Editing a minibinder against phosphinothricin acetyltransferase YwnH

The target was phosphinothricin acetyltransferase YwnH from Pseudomonadota.

Target sequence: MKIRTVTPQDAEALTQLLNDVIGAGGTTALETPLTPAEFSEWFISGSTALSCQVAEVDGLLVGFQALSADDALPPDTADIATFSRLSPKVRGVGSALFPATLAAAKSHGFKHINATIRADNVGGLAYYHKMGFRDYDRLPQVPLSDGTPIDRIKKRFSL

Starting minibinder: ELRIDVDDENREVLEENLPRVLEIALARAAERDLRLVRVEALQFGGGETVFTFELRDPDSDDEDDYIYLFIFLVDGDRIEVFDLDR

Backbone model:
Amino acid sequence: MKIRTVTPQDAEALTQLLNDVIGAGGTTALETPLTPAEFSEWFISGSTALSCQVAEVDGLLVGFQALSADDALPPDTADIATFSRLSPKVRGVGSALFPATLAAAKSHGFKHINATIRADNVGGLAYYHKMGFRDYDRLPQVPLSDGTPIDRIKKRFSL
Amino acid sequence: ELRIDVDDENREVLEENLPRVLEIALARAAERDLRLVRVEALQFGGGETVFTFELRDPDSDDEDDYIYLFIFLVDGDRIEVFDLDR
Repeated sequence: MKIRTVTPQDAEALTQLLNDVIGAGGTTALETPLTPAEFSEWFISGSTALSCQVAEVDGLLVGFQALSADDALPPDTADIATFSRLSPKVRGVGSALFPATLAAAKSHGFKHINATIRADNVGGLAYYHKMGFRDYDRLPQVPLSDGTPIDRIKKRFSL
Repeated sequence: ELRIDVDDENREVLEENLPRVLEIALARAAERDLRLVRVEALQFGGGETVFTFELRDPDSDDEDDYIYLFIFLVDGDRIEVFDLDR
């Protein structure tokens, strides 16, 4: 498995990867597919895009992990998002990505990395805990587009 | 004992550096009353290598009760450790 920084040429493949995860539901809080232009703005070239690390196996993009600035967080805290390909499923994508994202957070001088996870995303909660994130806040009863209330768990990694 | 889980392309860097990073990982695990159970190494951009250790509570019977410790080797020489709060 190869880990590298994203390039603009990755936008189409990563957008498709992300939109497949959005379409499957049950994990991400994102409910609307992105265009490649929106993906590039959010994760690659936009003013809040701090890092986007990509995992690939034999030329196939199998996941990405983004670090972004967020005005709703303390200025010493960056926000993280992690996505892996649904088919084919590759093990260890998130674990391989996080060291590169952690190095990027360190180089920017952040003291914390925030992850906000749907409370019903059992895999995401377990993933961030295993990476060293710990719970520090909870957003109660955040409705999905269909009205279903789901808590969001905030976890934090300290550098 | 400690399991080694590494791709062929990362095997040499793991084998050359494991004694150094293992000593540090054992000390950090001991501080937290955890046991090392697995290690892997991954080379990534900028001349950095990460050693990822899986740590378990020896008294836990929960298969999913493990965490990772990351040890970075930078430019083949400098070591940086990210301690986990447990």

All structures and binding outcomes described here were predicted by computation, and none was measured in an experiment.

The first step assessed F70I with F82L, and the binder was predicted to fall far short of its parent sequence, the starting design. Binder F70, on strand 3, had rested against target F98, P99, L102 and M131, while F82, on strand 4, had met target L102, K106, F157 and L159. With both rings replaced, the binder could not be placed reliably. Smaller aliphatic side chains probably covered this broad hydrophobic patch less well, though neither edit was tested alone. Both were dropped.

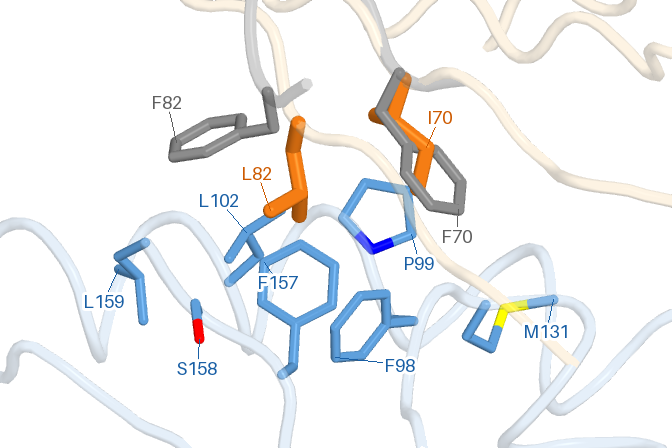
F70I and F82L are laid onto the parent's pose, with old side chains gray, new ones orange, and target residues including F98, L102, M131 and F157 blue. These views use one predicted model apiece and draw its polar contacts as dashes; the text follows the consensus of the predictions, so the two can differ.

When D64Y was introduced in the second step, predicted binding weakened sharply. Binder D64 sat in a loop and only grazed target K130, yet the tyrosine variant had no dependable docking arrangement. So light a contact hardly explained the loss, although a small acidic residue may have suited the nearby lysine or the shape of the loop. The aspartate stayed.

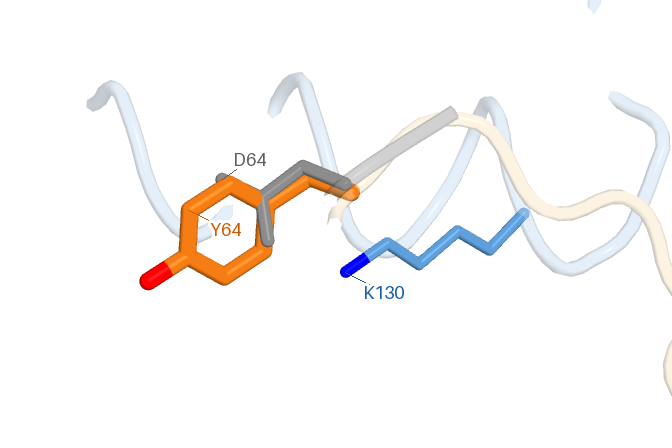
D64Y is overlaid on the parent's pose beside target K130.

A quick pass on L84F suggested that it helped modelled binding. The binder's loop leucine had just brushed target G132, whereas the phenylalanine lay against target R134. A flat ring can settle along an arginine side chain, which may have given this loop a more useful contact. L84F was carried into the parent sequence.

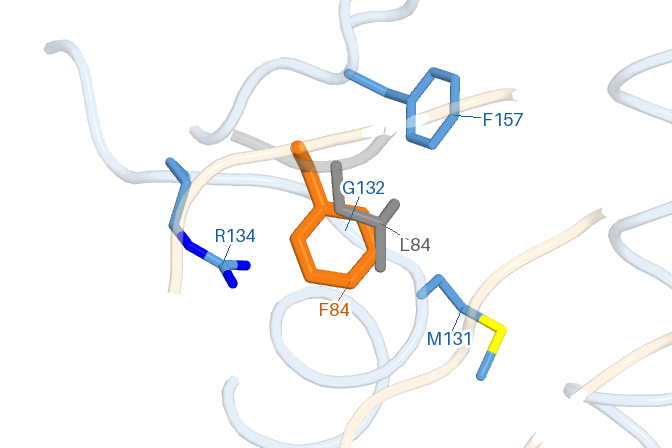
L84F is shown with target M131, G132, R134 and F157.

Next to the updated parent sequence, the variant with D64E and F82M was predicted to bind far worse. Binder D64 had by then formed a backbone hydrogen bond to target K130, and F82 still lay among target L102, K106, F157 and L159. The variant's position on the target was uncertain. Glutamate kept the charge and methionine the hydrophobic character, so shape or flexibility probably mattered at one or both sites. Neither edit was kept.

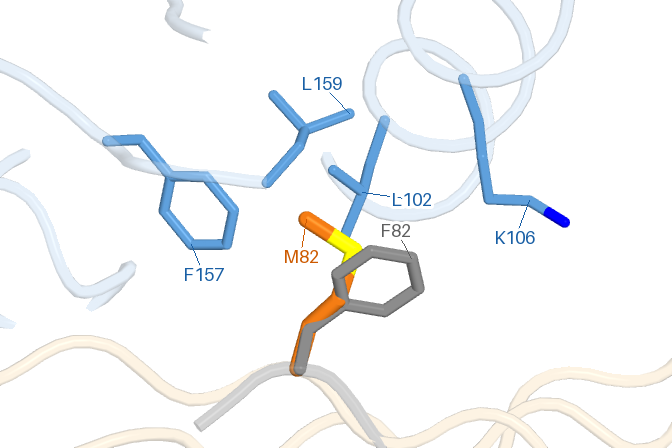
F82M is laid onto the parent's pose among target L102, K106, F157 and L159.

The fifth step assessed Y66K with D85Q, and in the prediction the binder greatly underperformed the parent sequence. Of these two binder loop residues, Y66 had leaned on target K130 and D85 had made a backbone hydrogen bond to target R134. No trustworthy complex emerged afterward. Adding a positive charge and removing a negative one near basic target residues was plausibly unfavorable, as was losing the ring. The pair was discarded.

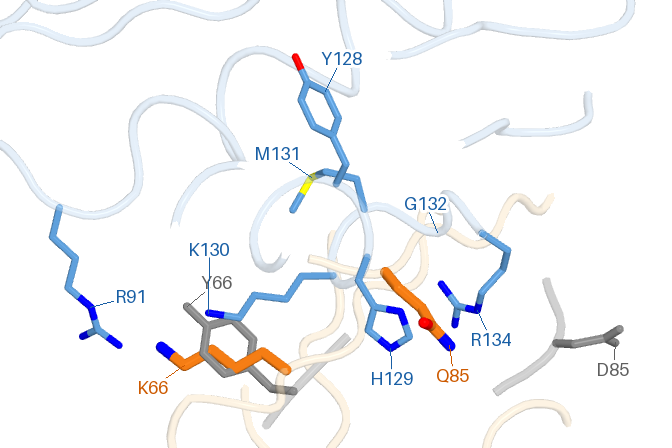
Y66K and D85Q are overlaid on the parent's pose near target residues including K130, M131, G132 and R134.

With F44L and F70W introduced together, binding was expected to improve. On binder strand 1, F44 had contacted target P99 and A100, and leucine kept only A100. Binder W70 retained target F98, P99, L102 and M131 and also reached F157. Elsewhere, binder Y66 gained a backbone hydrogen bond to target K130 as binder Y68 lost its own, and binder F84 picked up target M131. The larger indole may have filled the hydrophobic patch more completely, but the gain belonged to the pair. Both edits entered the parent sequence.

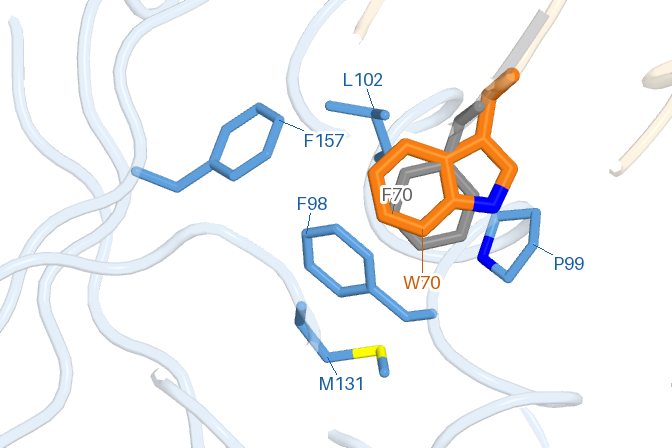
F70W is shown with target F98, P99, L102, M131 and F157.

A quick look at E9Y with F72Q pointed to a large loss in computed binding. Binder E9, on helix 1, had only skimmed target K2, while F72, on strand 3, had pressed against L102, A103 and K106 of a target helix. The variant found no convincing placement. A polar amide on that largely nonpolar surface seemed the likelier cause, although E9Y could have contributed. The parent sequence was unchanged.

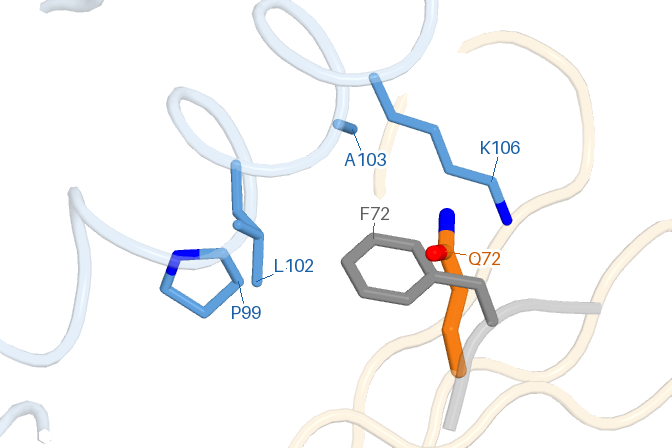
F72Q is shown with target P99, L102, A103 and K106.

Compared with the parent sequence, the variant carrying R3A and W70F bound far worse in the prediction. Binder loop position 3 had no consistent target contact before or after, and F70 touched the same target residues as W70. The differences lay elsewhere: binder L42 lost target I3, binder F84 lost target M131, and the backbone hydrogen bond with target K130 moved from binder Y66 back to Y68. Tryptophan may have seated the binder better in this background, but an indirect effect of R3A could not be excluded. Both edits were rejected.

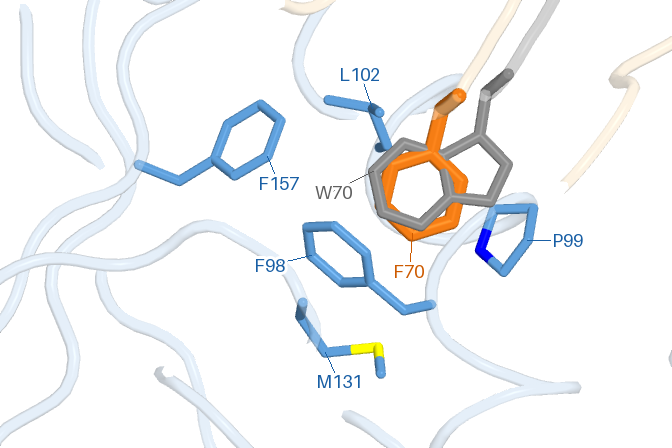
W70F is shown among target F98, P99, L102, M131 and F157.

The ninth step assessed R86Y, and the binder was predicted to underperform the parent sequence. The binder's terminal arginine had lain against target S158 and hydrogen bonded to its backbone, whereas tyrosine made no lasting contact. Arginine's long, flexible side chain and several hydrogen bond donors probably suited that reach better than a rigid ring. R86 was retained.

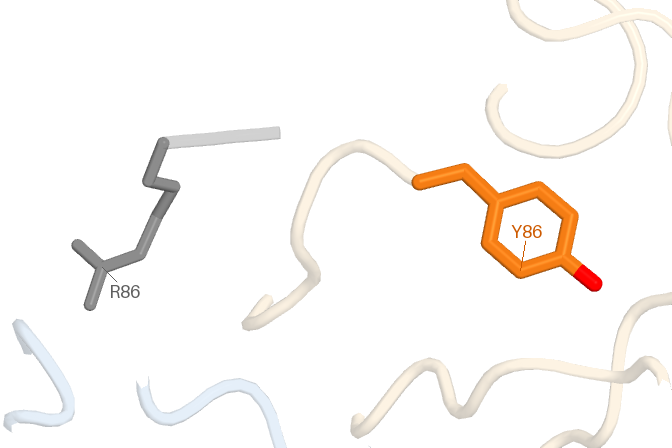
R86Y is shown with the old binder laid onto the new pose and no target residue near enough to draw.

Once F72I and E80R were introduced, modelled binding weakened greatly. Binder F72 had covered target L102, A103 and K106, but isoleucine scarcely reached L102. Binder E80, on strand 4, had formed a salt bridge with target K106, while arginine instead hydrogen bonded to the backbone of target S158, and the binder docked differently. Reduced packing, repulsion from the lysine, or both could have driven the shift. Neither edit went forward.

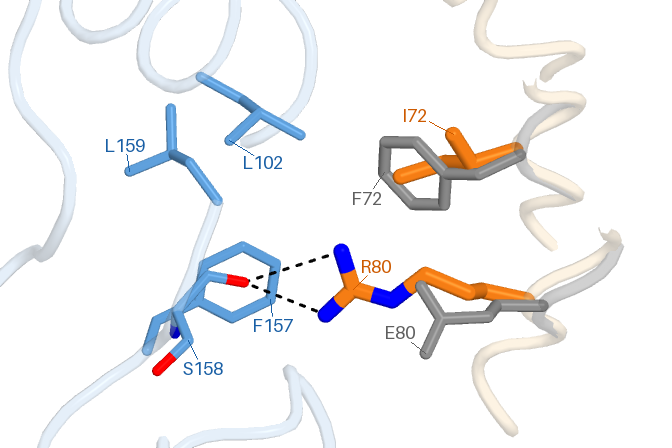
F72I and E80R are shown with the old binder laid onto the new pose, beside target L102, F157, S158 and L159.

On a quick pass, E9I with V50S seemed to hurt predicted binding badly. Binder E9 had made only glancing contact with target K2, and V50, on strand 2, had sat against target P99. The edited binder could not be positioned with confidence. Serine is smaller and more polar than valine and was probably a poorer partner for the proline ring, though its effect was not separated from that of E9I. Both were set aside.

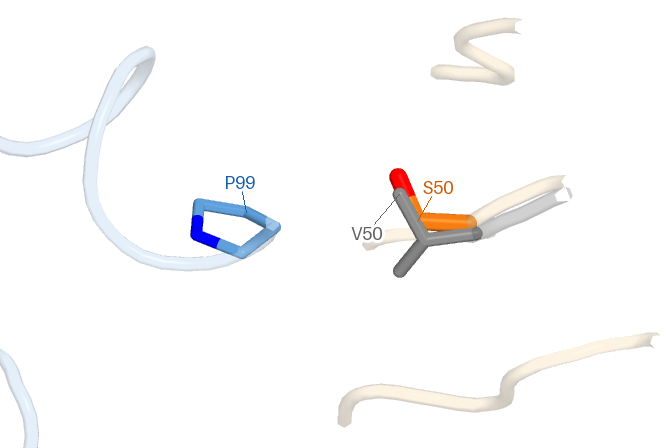
V50S is overlaid on the parent's pose beside target P99.

Set beside the parent sequence, the E80K variant was computed to bind far worse. The edit removed the acidic half of the salt bridge with target K106, and no reliable bound arrangement remained. As a lone edit, it showed that this binder position mattered in itself. Placing one positive charge opposite another was a reasonable explanation, and it agreed with the earlier step containing E80R. The edit was dropped.

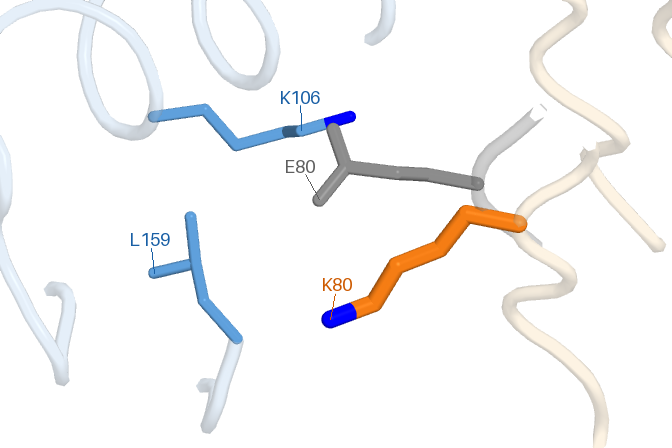
E80K is shown with target K106 and L159.

The thirteenth step assessed Y66F with E80Y, and the binder was predicted to outperform the parent sequence. Binder F66 preserved both the packing and the backbone hydrogen bond with target K130, so neither required the hydroxyl. Binder Y80 lay against target K106 in place of the salt bridge. Binder F72 gained target P99 but lost K106, binder E48 lost its own salt bridge to K106, and binder F82 lost target F157. A ring along the lysine's hydrocarbon stem could apparently stand in for charge pairing, although neither edit could be credited alone. Both joined the parent sequence.

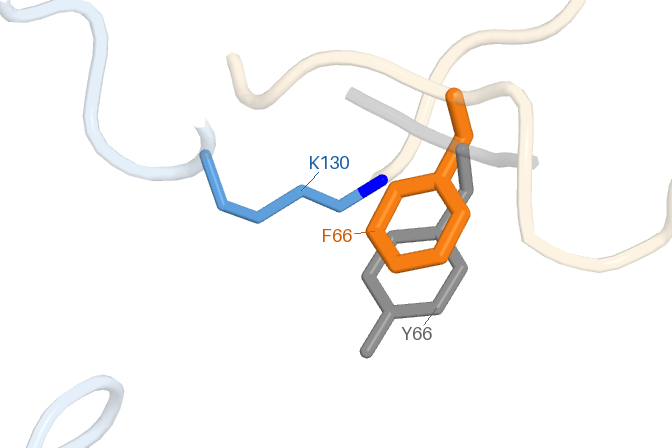
Y66F is shown beside target K130.

When T52V was introduced, binding was predicted to become much weaker. Binder T52, on strand 2, had lightly touched target P99, and the valine variant had no well-defined place on the target. The contacts did not explain such a large effect from exchanging a hydroxyl for a methyl group. Threonine was kept.

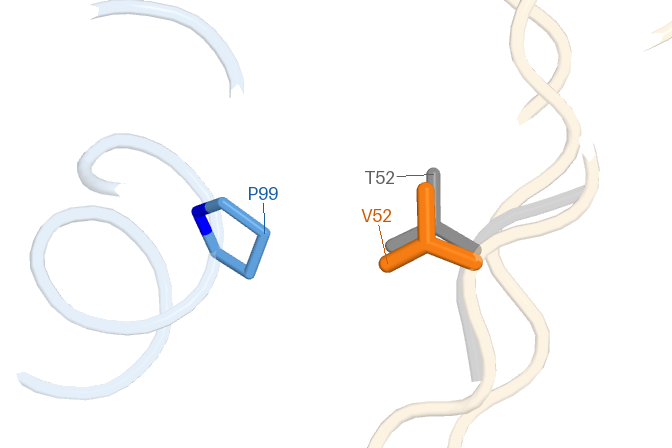
T52V is laid onto the parent's pose next to target P99.

A quick check of D64S indicated a large drop in modelled binding. Serine maintained the backbone hydrogen bond to target K130, but nearby binder F66 lost its bond to the same residue. Aspartate's particular length and charge may have held this loop in a useful arrangement, an inference that also fitted the steps containing D64Y and D64E. D64 remained in the parent sequence.

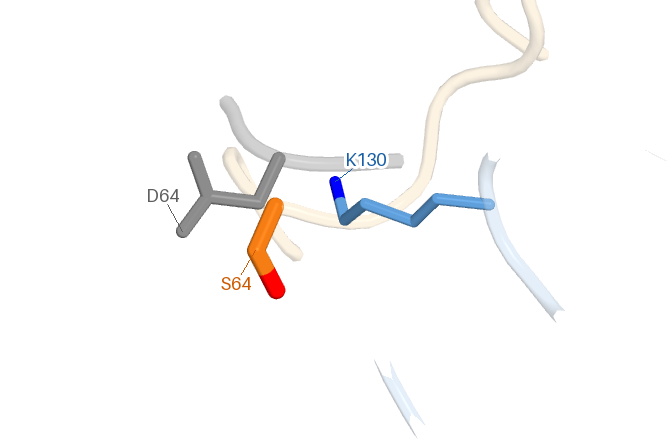
D64S is shown with target K130.

Next to the parent sequence, the F84A variant was expected to bind better. Binder F84 had by then been resting on target M131 and G132, while alanine kept M131 and added a backbone hydrogen bond to target R134. Binder Y68 regained target S95 and binder F82 regained target F157, although binder D7 lost a hydrogen bond to the backbone of target M1. Since phenylalanine had earlier beaten leucine, smaller was not simply better. The ring may have offered useful packing then, while alanine may have let the backbone approach more closely in this later background. F84A was kept.

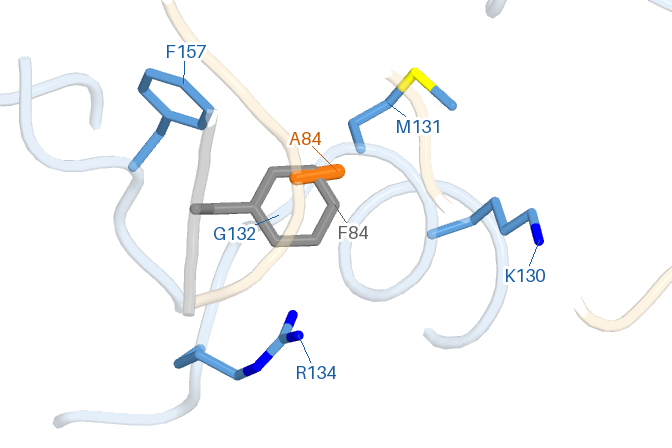
F84A is shown with target K130, M131, G132, R134 and F157.

The best design overall carried F44L, Y66F, F70W, E80Y and L84A relative to the start. It was predicted to bind far better than the starting design, and its interface was modelled with confidence.

Final minibinder: ELRIDVDDENREVLEENLPRVLEIALARAAERDLRLVRVEALQLGGGETVFTFELRDPDSDDEDDFIYLWIFLVDGDRIYVFDADR

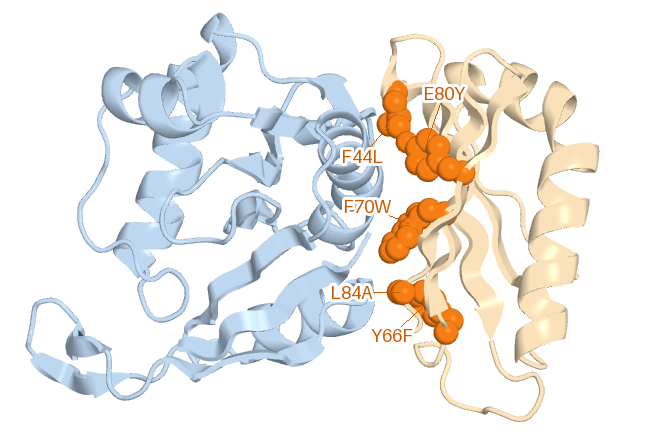
The whole final complex is shown with the target pale blue, the binder pale orange, and side chains that differ from the start as orange spheres.

For this target, the predictions favored a binder sheet that presented large aromatic side chains to a hydrophobic patch. Binder W70 covered target F98, P99, L102, M131 and F157. Around it, binder F72 met target P99, L102 and A103, binder F82 met target L102, K106, F157 and L159, and binder Y68 met target S95, K130 and M131. Aliphatic side chains served at the rim, where binder L42, L44 and V50 touched target I3, A100 and P99, respectively.

Near the target's basic residues, the predictions favored tyrosine at binder position 80 against K106, with glutamate also workable, and aspartate at 64 plus a ring at 66 beside K130. At the binder's tail they favored alanine at 84, with its backbone bond to target R134, and arginine at 86, which finished against that same residue.

The predictions argued most directly against lysine at binder position 80, tyrosine or serine at 64, valine at 52 and tyrosine at 86, each tested alone. Paired edits also cautioned, less conclusively, against giving up the rings at 66, 70, 72 or 82, placing arginine at 80, or making position 50 polar.